User: The target is a TNase-like domain-containing protein.

Target sequence: MFQMSRSVTLCLTLSVLAWPVLAKPPVVTGSAYAIDGDTLVIKRRHVRLFGIDAFEHDQTCGRFRCGVEATSALRGLMEGRIITCRQQDHDQYGRIVAICKLPSGLDLGAEMVRRGLAVDYRSFTLDYMDEEADARAHKRGAWARGFQSPVQYRREHPR

Starting nanobody, numbered sequentially along its chain: EVQLVESGGRLVRTGGSLRLSCAASGFTISTHVMGWFRQAPGKEREVVAAITISGDYTWHADFVKGRFTISRDNAKNTVYLQMNSLKPEDTAVYYCAALRLGADRSVGGRNYYWGQGTQVTVSS

This is the structural model for those sequences.
């Protein structure tokens, strides 16, 4: 004998489903200062610029002080401006990994690469490939003299 | 429907060669940065090679430099990876990717179209 009085149904299934996150990533906005060429502090939060790898502060590229110039350029880009950073991820050190923009909409990471003061962070992304090609073609920054990649520099100069 | 379809992955011996192809449909690659990624079991996905929109600049990872060459044929809407002097360490699933133009880079962190991947296995 089969019974169909299983009225059922619906009450249960709703409560167990987690909702996927389609919300936009968190945003932090404010004044910022540069620690180095790809790291800034905004609202007491350390932010690494997504998708780029800037020359280390003590790194040189021939006679060009590419690390010092990278830090100085990022500082100059942010000076007197409100910066908006949209989080993409966290790194293993707890820093926010973000795309940060000037009020004009200028992507700070893109500009650092376009100036030849950072490279595309190629292990994980192609996002700044065209900016890098442009910097190379016009011999900007480190591209004027050749350089060791920031990754290779770090390997040879551990802290 | 936007698609990238990789082909050409197979089993080869150490020292052998393969050419991977990535055919695009639903969009034209002529306005996209294109790249090849790979993922070995238990490892994170990594960029293998990339080529600019114009094709004037290519980049290859140090672990494949001199052995692998990316190229594009916009007329065929296809990207290639020529793989020479293959090593067991090159064993992975290889993915084609296209960087989406005009996408807000901050939305979801995903600015790519991806293929399904093709398995390359290099035996001793």
């Amino acid at each position: 004998m089969f019974q169909m009085s299983r009225s059922v149904t619906l009450c249960l299934t709703l409560s167990v489903l987690a909702w996927p996150v389609l919300a936009k990533p968190p945003v932090v906005t404010g004044s910022a200062y540069a620690i180095d060429g790809d790291t800034l502090v905004i609202k007491r939060r350390h932010v690494r610029l997504f998708g780029i790898d800037a020359f280390e502060h003590d790194q040189t590229c021939g006679r060009f002080r590419c690390g010092v110039e990278a830090t100085s350029a990022l500082r100059g880009l942010m000076e007197g401006r409100i910066i908006t950073c949209r989080q993409q991820d966290h790194d293993q050190y707890g820093r926010i990994v973000a795309i940060c923009k000037l009020p004009s909409g200028l992507d700070l990471g893109a500009e650092m690469v376009r100036r030849g003061l950072a490279v595309d962070y190629r292990s994980f992304t192609l996002d700044y490939m065209d900016e890098e090609a442009d910097a190379r073609a016009h011999k900007r920054g480190a591209w004027a003299r050749g350089f060791q990649s920031p990754v290779q520099y770090r390997r040879e100069h551990p802290r | 429907e936007v698609q990238l379809v990789e082909s050409g992955g197979r089993l080869v011996r150490t020292g052998g060669s393969l050419r991977l192809s990535c055919a695009a449909s639903g969009f034209t690659i002529s306005t996209h940065v294109m790249g090849w990624f790979r993922q070995a079991p238990g490892k994170e996905r990594e960029v293998v090679a990339a080529i600019t929109i114009s094709g004037d600049y290519t980049w290859h990872a140090d672990f494949v430099k001199g052995r692998f060459t990316i190229s594009r044929d916009n007329a065929k809407n296809t990207v290639y990876l020529q793989m020479n002097s293959l090593k067991p360490e090159d064993t992975a699933v290889y993915y084609c990717a296209a960087l989406r133009l005009g996408a807000d880079r901050s939305v979801g962190g995903r600015n790519y179209y991806w293929g399904q991947g093709t398995q390359v296995t290099v035996s001793s």

All structures and outcomes here are a model's predictions, plausible but untested by experiment. What do T52Y and W59Y do?

Advisor: The pair is predicted to be harmful. In CDR2, Tyr52 adds target Ala133 to its Met129 contact, and Tyr59 keeps tryptophan's partners, Arg122 and Met129. Binder Tyr57 stops packing against target Glu132, but neither change can be blamed alone.

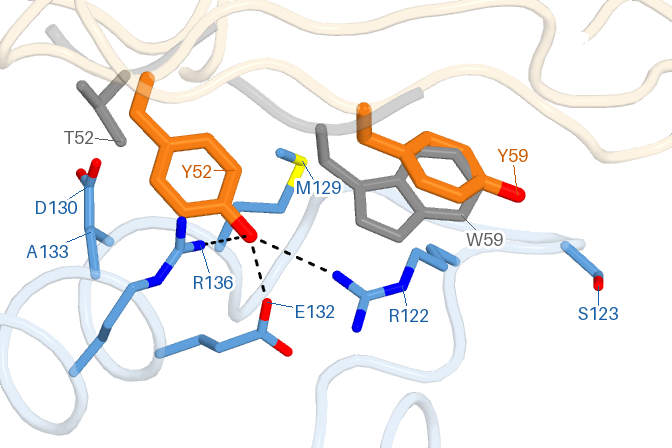
T52Y and W59Y near target Arg122, Met129 and Ala133, with old side chains gray, new ones orange and target residues blue. Only one of the repeated predictions is pictured each time, with dashes for its possible hydrogen bonds; the description keeps to bonds found in a majority of the models.

User: What about G35A with R105F?

Advisor: The calculation strongly disfavors this mutant and cannot place it reliably. Binder Gly35 in CDR1 only grazes target Leu126, while Arg105 in CDR3 forms salt bridges with target Asp107 and Glu131. Phenylalanine cannot make those, which may contribute.

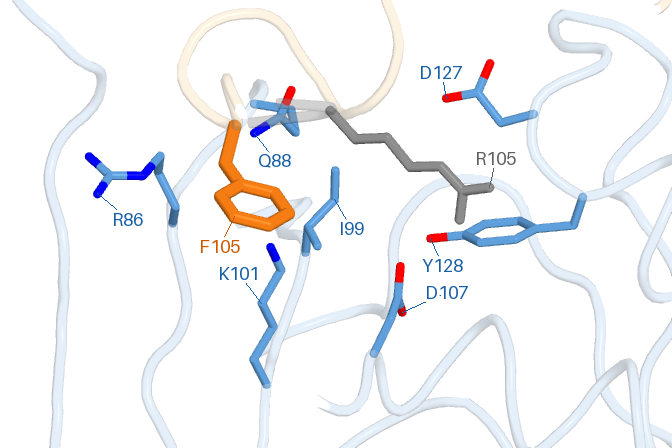
R105F overlaid on the earlier pose, near target Asp107, Asp127 and Tyr128.

User: And A50F with Y112F?

Advisor: These are predicted to be very harmful, and no dependable pose emerges. Binder Ala50 rests against target Met129, where a ring may not fit. Phenylalanine also lacks the hydroxyl that lets CDR3's Tyr112 hydrogen-bond to the target's Thr125 to Asp127 loop.

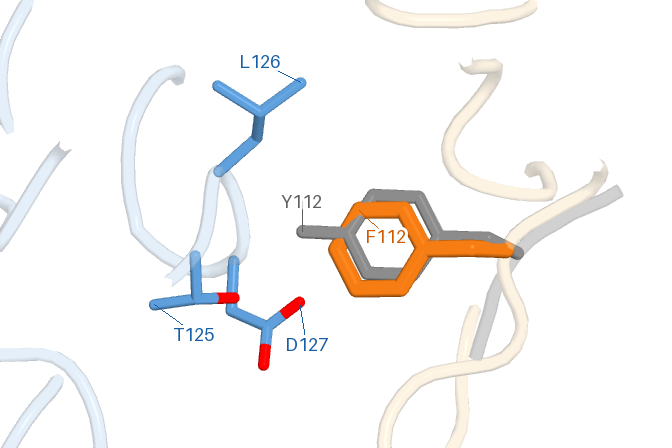
Y112F beside target Thr125, Leu126 and Asp127.

User: How do T52V and S106G fare?

Advisor: They are favored by the calculation, making this the best design so far. Binder Val52 touches target Ala133 as well as Met129, and replacing a hydroxyl with a methyl plausibly suits that nonpolar patch. In CDR3, Gly106 trades serine's hydrogen bonds with target Arg86 and Gln88 for one from its backbone to Asp127. Either change could account for the gain.

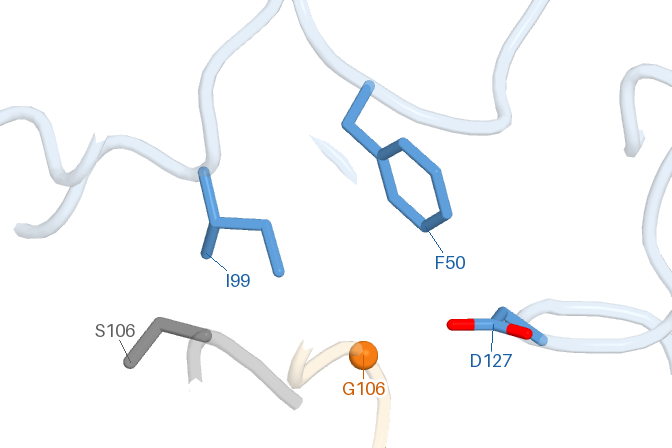
S106G near target Ile99 and Asp127, with the old binder overlaid on the new pose.

User: What happens with V33A and G106L?

Advisor: The mutant is strongly disfavored. Shortening Val33 in CDR1 removes its packing against target Leu126. Binder Leu106 loses the backbone bond to target Asp127 and only brushes Gln88, so both changes give up contacts with the same loop.

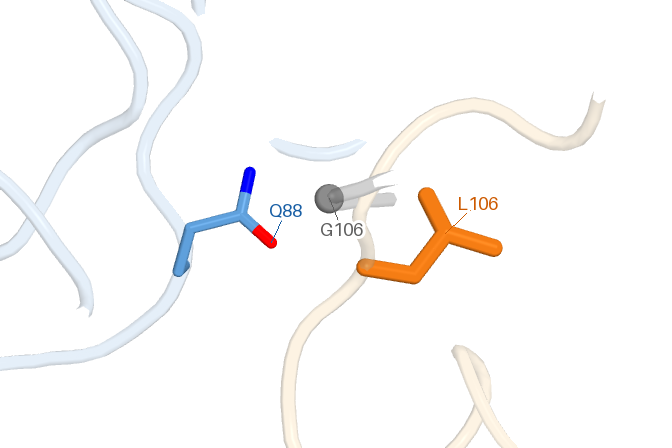
G106L near target Gln88, with the old binder overlaid on the new pose.

User: What about G55R and L99R?

Advisor: Together they are predicted to be helpful, and this becomes the best design so far. In CDR2, Gly55 has no steady partner, whereas Arg55 forms salt bridges with Asp130 and Asp134 on a target helix. In CDR3, Arg99 adds a salt bridge and a hydrogen bond to leucine's contact with target Asp127, and also touches Leu126.

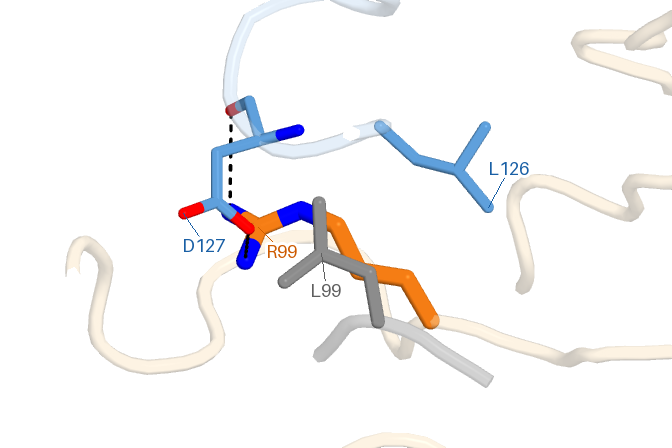
L99R beside target Leu126 and Asp127.

User: And G35W with R99F?

Advisor: The calculation strongly disfavors them and finds no convincing pose. Binder Phe99 cannot keep the salt bridge to target Asp127, and tryptophan in place of Gly35 may crowd target Leu126.

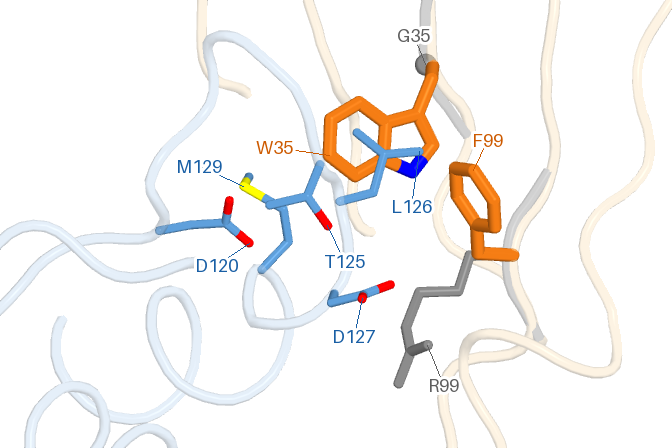
G35W and R99F overlaid on the earlier pose, near target Leu126 and Asp127.

User: What does R99L do alone?

Advisor: It is favored, giving a new best design so far. Binder Leu99 lies against target Leu126 and Asp127 without the salt bridge, while binder Val107 gains a backbone hydrogen bond to target Gln88. The contacts do not clearly explain the preference. With leucine restored, though, the earlier gain can be credited to G55R.

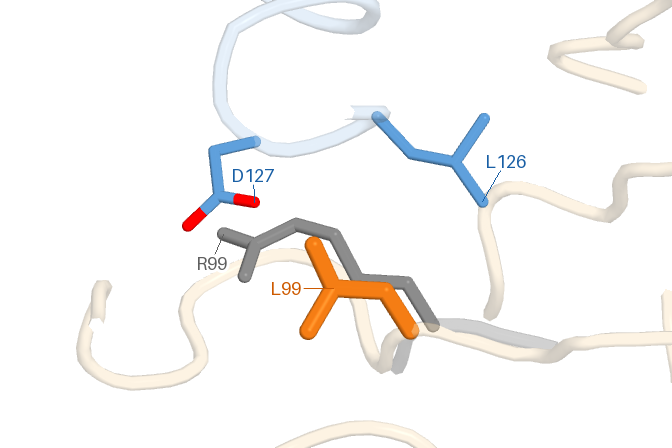
R99L beside target Leu126 and Asp127.

User: How about G35D with Y112F?

Advisor: This pair is predicted to be very harmful, leaving no reliable pose. Binder Phe112 cannot make tyrosine's hydrogen bonds to target Asp127 and the Leu126 backbone. Binder Asp35 would also put a charge near that nonpolar leucine.

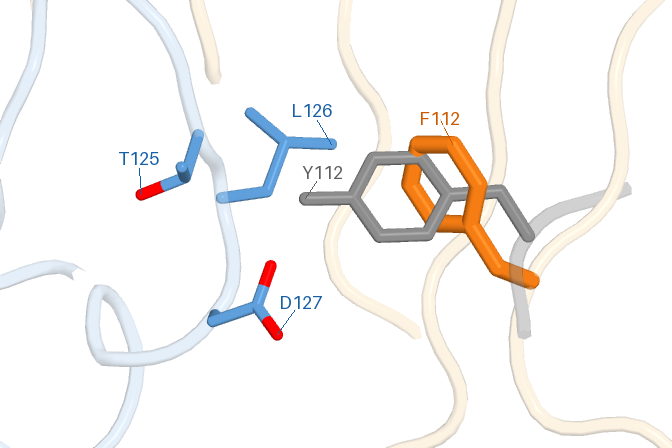
Y112F overlaid on the earlier pose, beside target Thr125, Leu126 and Asp127.

User: And Y57F by itself?

Advisor: It is disfavored by the calculation. Tyr57 in CDR2 hydrogen-bonds to target Glu132 and nestles among Met129, Ala133, Arg136 and Trp143. Phenylalanine loses that bond and the Met129 and Trp143 contacts, suggesting that the hydroxyl helps seat the ring.

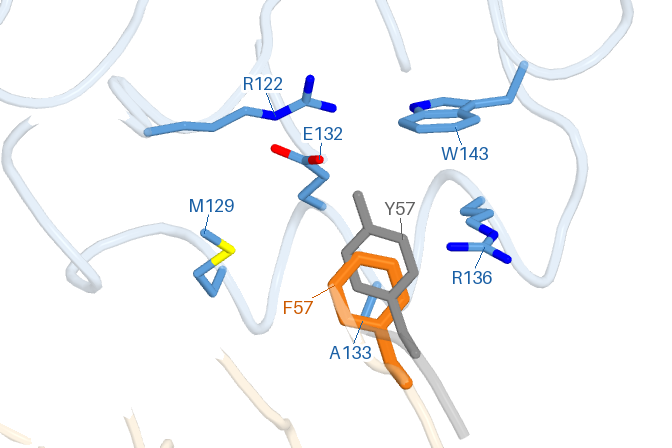
Y57F among target Met129, Glu132, Arg136 and Trp143.

User: What about Y57H with W59R?

Advisor: These changes are predicted to be harmful. Binder His57 hydrogen-bonds to target Glu132 and Arg136 but no longer reaches Met129 or Trp143. Binder Arg59 forms a salt bridge with target Glu132 and gives up tryptophan's contact with Arg122. The pose shifts, and framework Val47 loses its backbone pairing with target Ser123, so the new polar bonds apparently do not cover the losses.

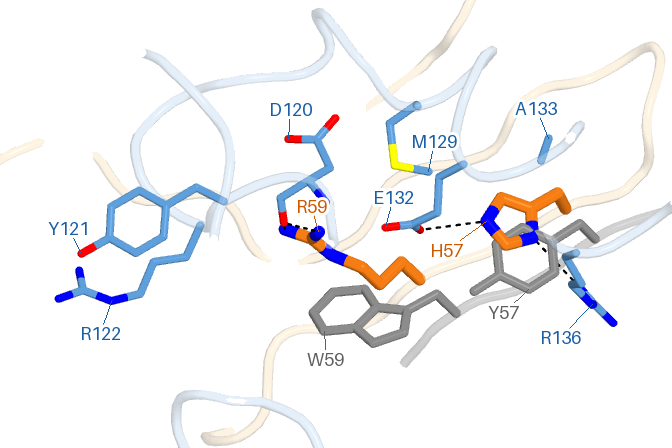
Y57H and W59R near target Asp120, Arg122, Glu132 and Arg136.

User: What does R105Q do?

Advisor: The calculation disfavors it. Binder Gln105 merely skims target Lys101, losing arginine's salt bridges to Asp107 and Glu131 and its contacts with Asp127 and Tyr128. Neighboring binder residues 106 and 107 lose their backbone hydrogen bonds too. A long, positive side chain appears to anchor this part of CDR3.

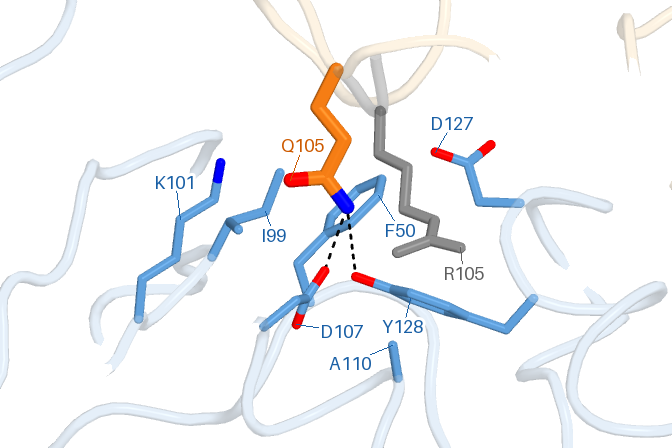
R105Q near target Lys101, Asp107, Asp127 and Tyr128.

User: And G35I with R105F?

Advisor: That mutant is strongly disfavored. Binder Ile35 meets target Leu126, but in a shifted pose where binder Val33 loses that contact and Val47 loses its bond to target Ser123. Binder Phe105 lies against target Arg114, Asp130, Glu131 and Asp134 without salt bridges. Both crowding and lost charge may matter.

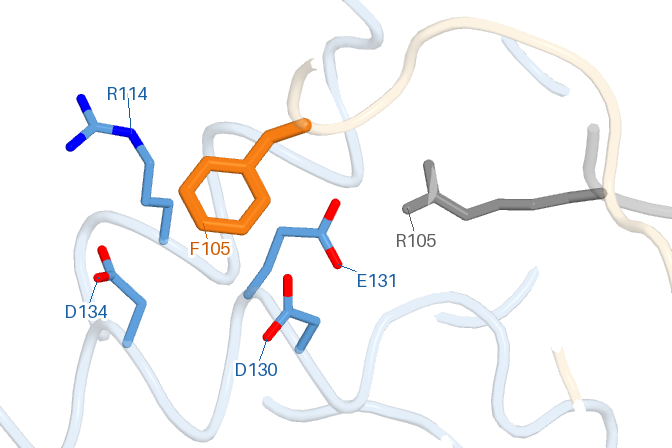
R105F near target Arg114, Asp130, Glu131 and Asp134, with the old binder overlaid on the new pose.

User: How do Y57P and R110E fare?

Advisor: They are predicted to be very harmful, with no trustworthy placement. Proline removes binder Tyr57's ring and hydroxyl and may distort CDR2. Arg110 in CDR3 has no steady target contact, though glutamate there could be repelled by this acidic surface.

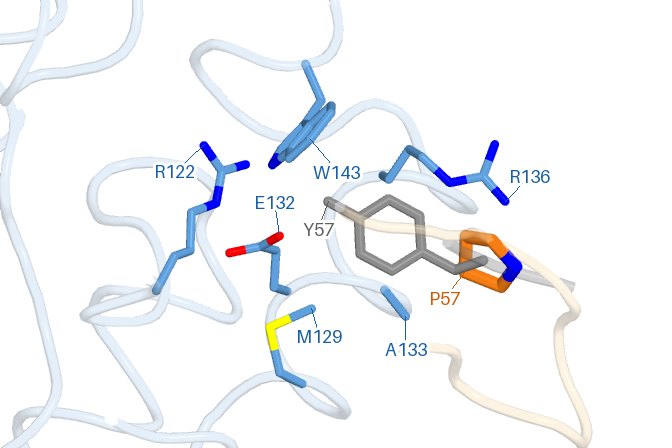
Y57P overlaid on the earlier pose, near target Met129, Glu132 and Trp143.

User: What about R55S with V107I?

Advisor: The pair is disfavored. Binder Ser55 scarcely reaches target Ala133 and loses the salt bridges to Asp130 and Asp134. Binder Ile107 keeps its backbone bond to target Gln88 and adds packing there, which seems too little to compensate.

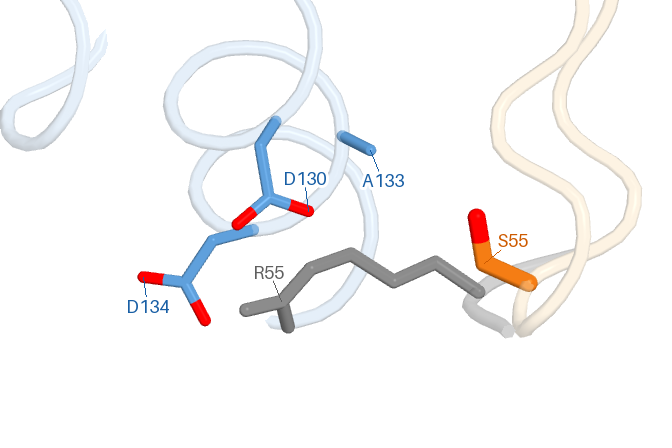
R55S beside target Asp130, Ala133 and Asp134.

User: And Y57I with R105H?

Advisor: The calculation strongly disfavors this mutant. Of tyrosine's partners, binder Ile57 retains only target Ala133. Binder His105 still contacts target Asp127 and Tyr128 and hydrogen-bonds to Glu131, but the salt bridges are gone. Weakening both sites may explain the size of the drop.

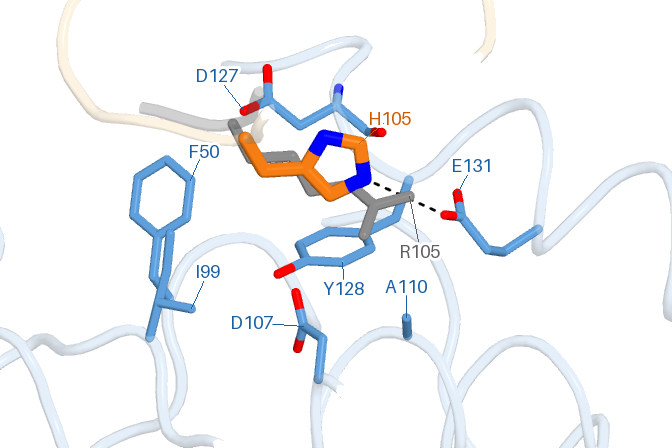
R105H near target Asp107, Asp127, Tyr128 and Glu131.

User: Which design is best overall, and what does this target want from a binder?

Advisor: The design carrying T52V, G55R and S106G is best, and is strongly favored over the start.

Its sequence: EVQLVESGGRLVRTGGSLRLSCAASGFTISTHVMGWFRQAPGKEREVVAAIVISRDYTWHADFVKGRFTISRDNAKNTVYLQMNSLKPEDTAVYYCAALRLGADRGVGGRNYYWGQGTQVTVSS

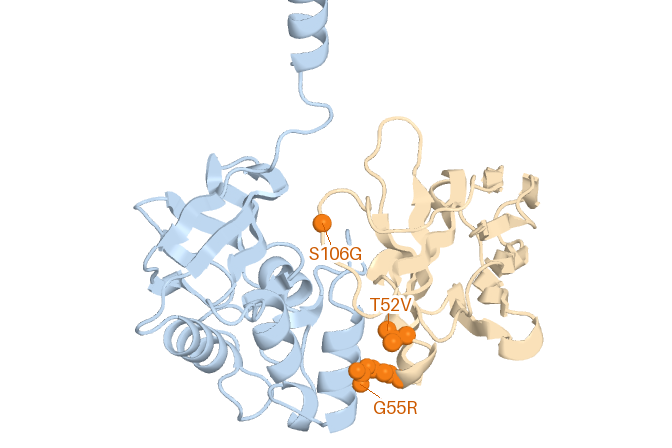
The final complex, with the target pale blue, the binder pale orange and side chains that differ from the start as orange spheres.

The predictions favor nonpolar packing flanked by well-placed positive charges. Binder Val33, Phe37 and Leu99 cover target Leu126, while binder Ala50, Val52 and Trp59 meet target Met129. Binder Arg55 pairs with target Asp130 and Asp134, and binder Arg105 with target Asp107 and Glu131. Charge does not help everywhere, since leucine is preferred to arginine at binder position 99.

The favored design also keeps tyrosines at 57 and 112, hydrogen-bonding to target Glu132 and Asp127 respectively, and backbone bonds from binder Val47 and Gly106. The predictions argue against removing Tyr57's hydroxyl or Arg105's charge. They also caution against replacing binder Gly35 or Tyr112, shrinking Val33 or adding bulk at 50 or 106, although that evidence comes only from paired changes.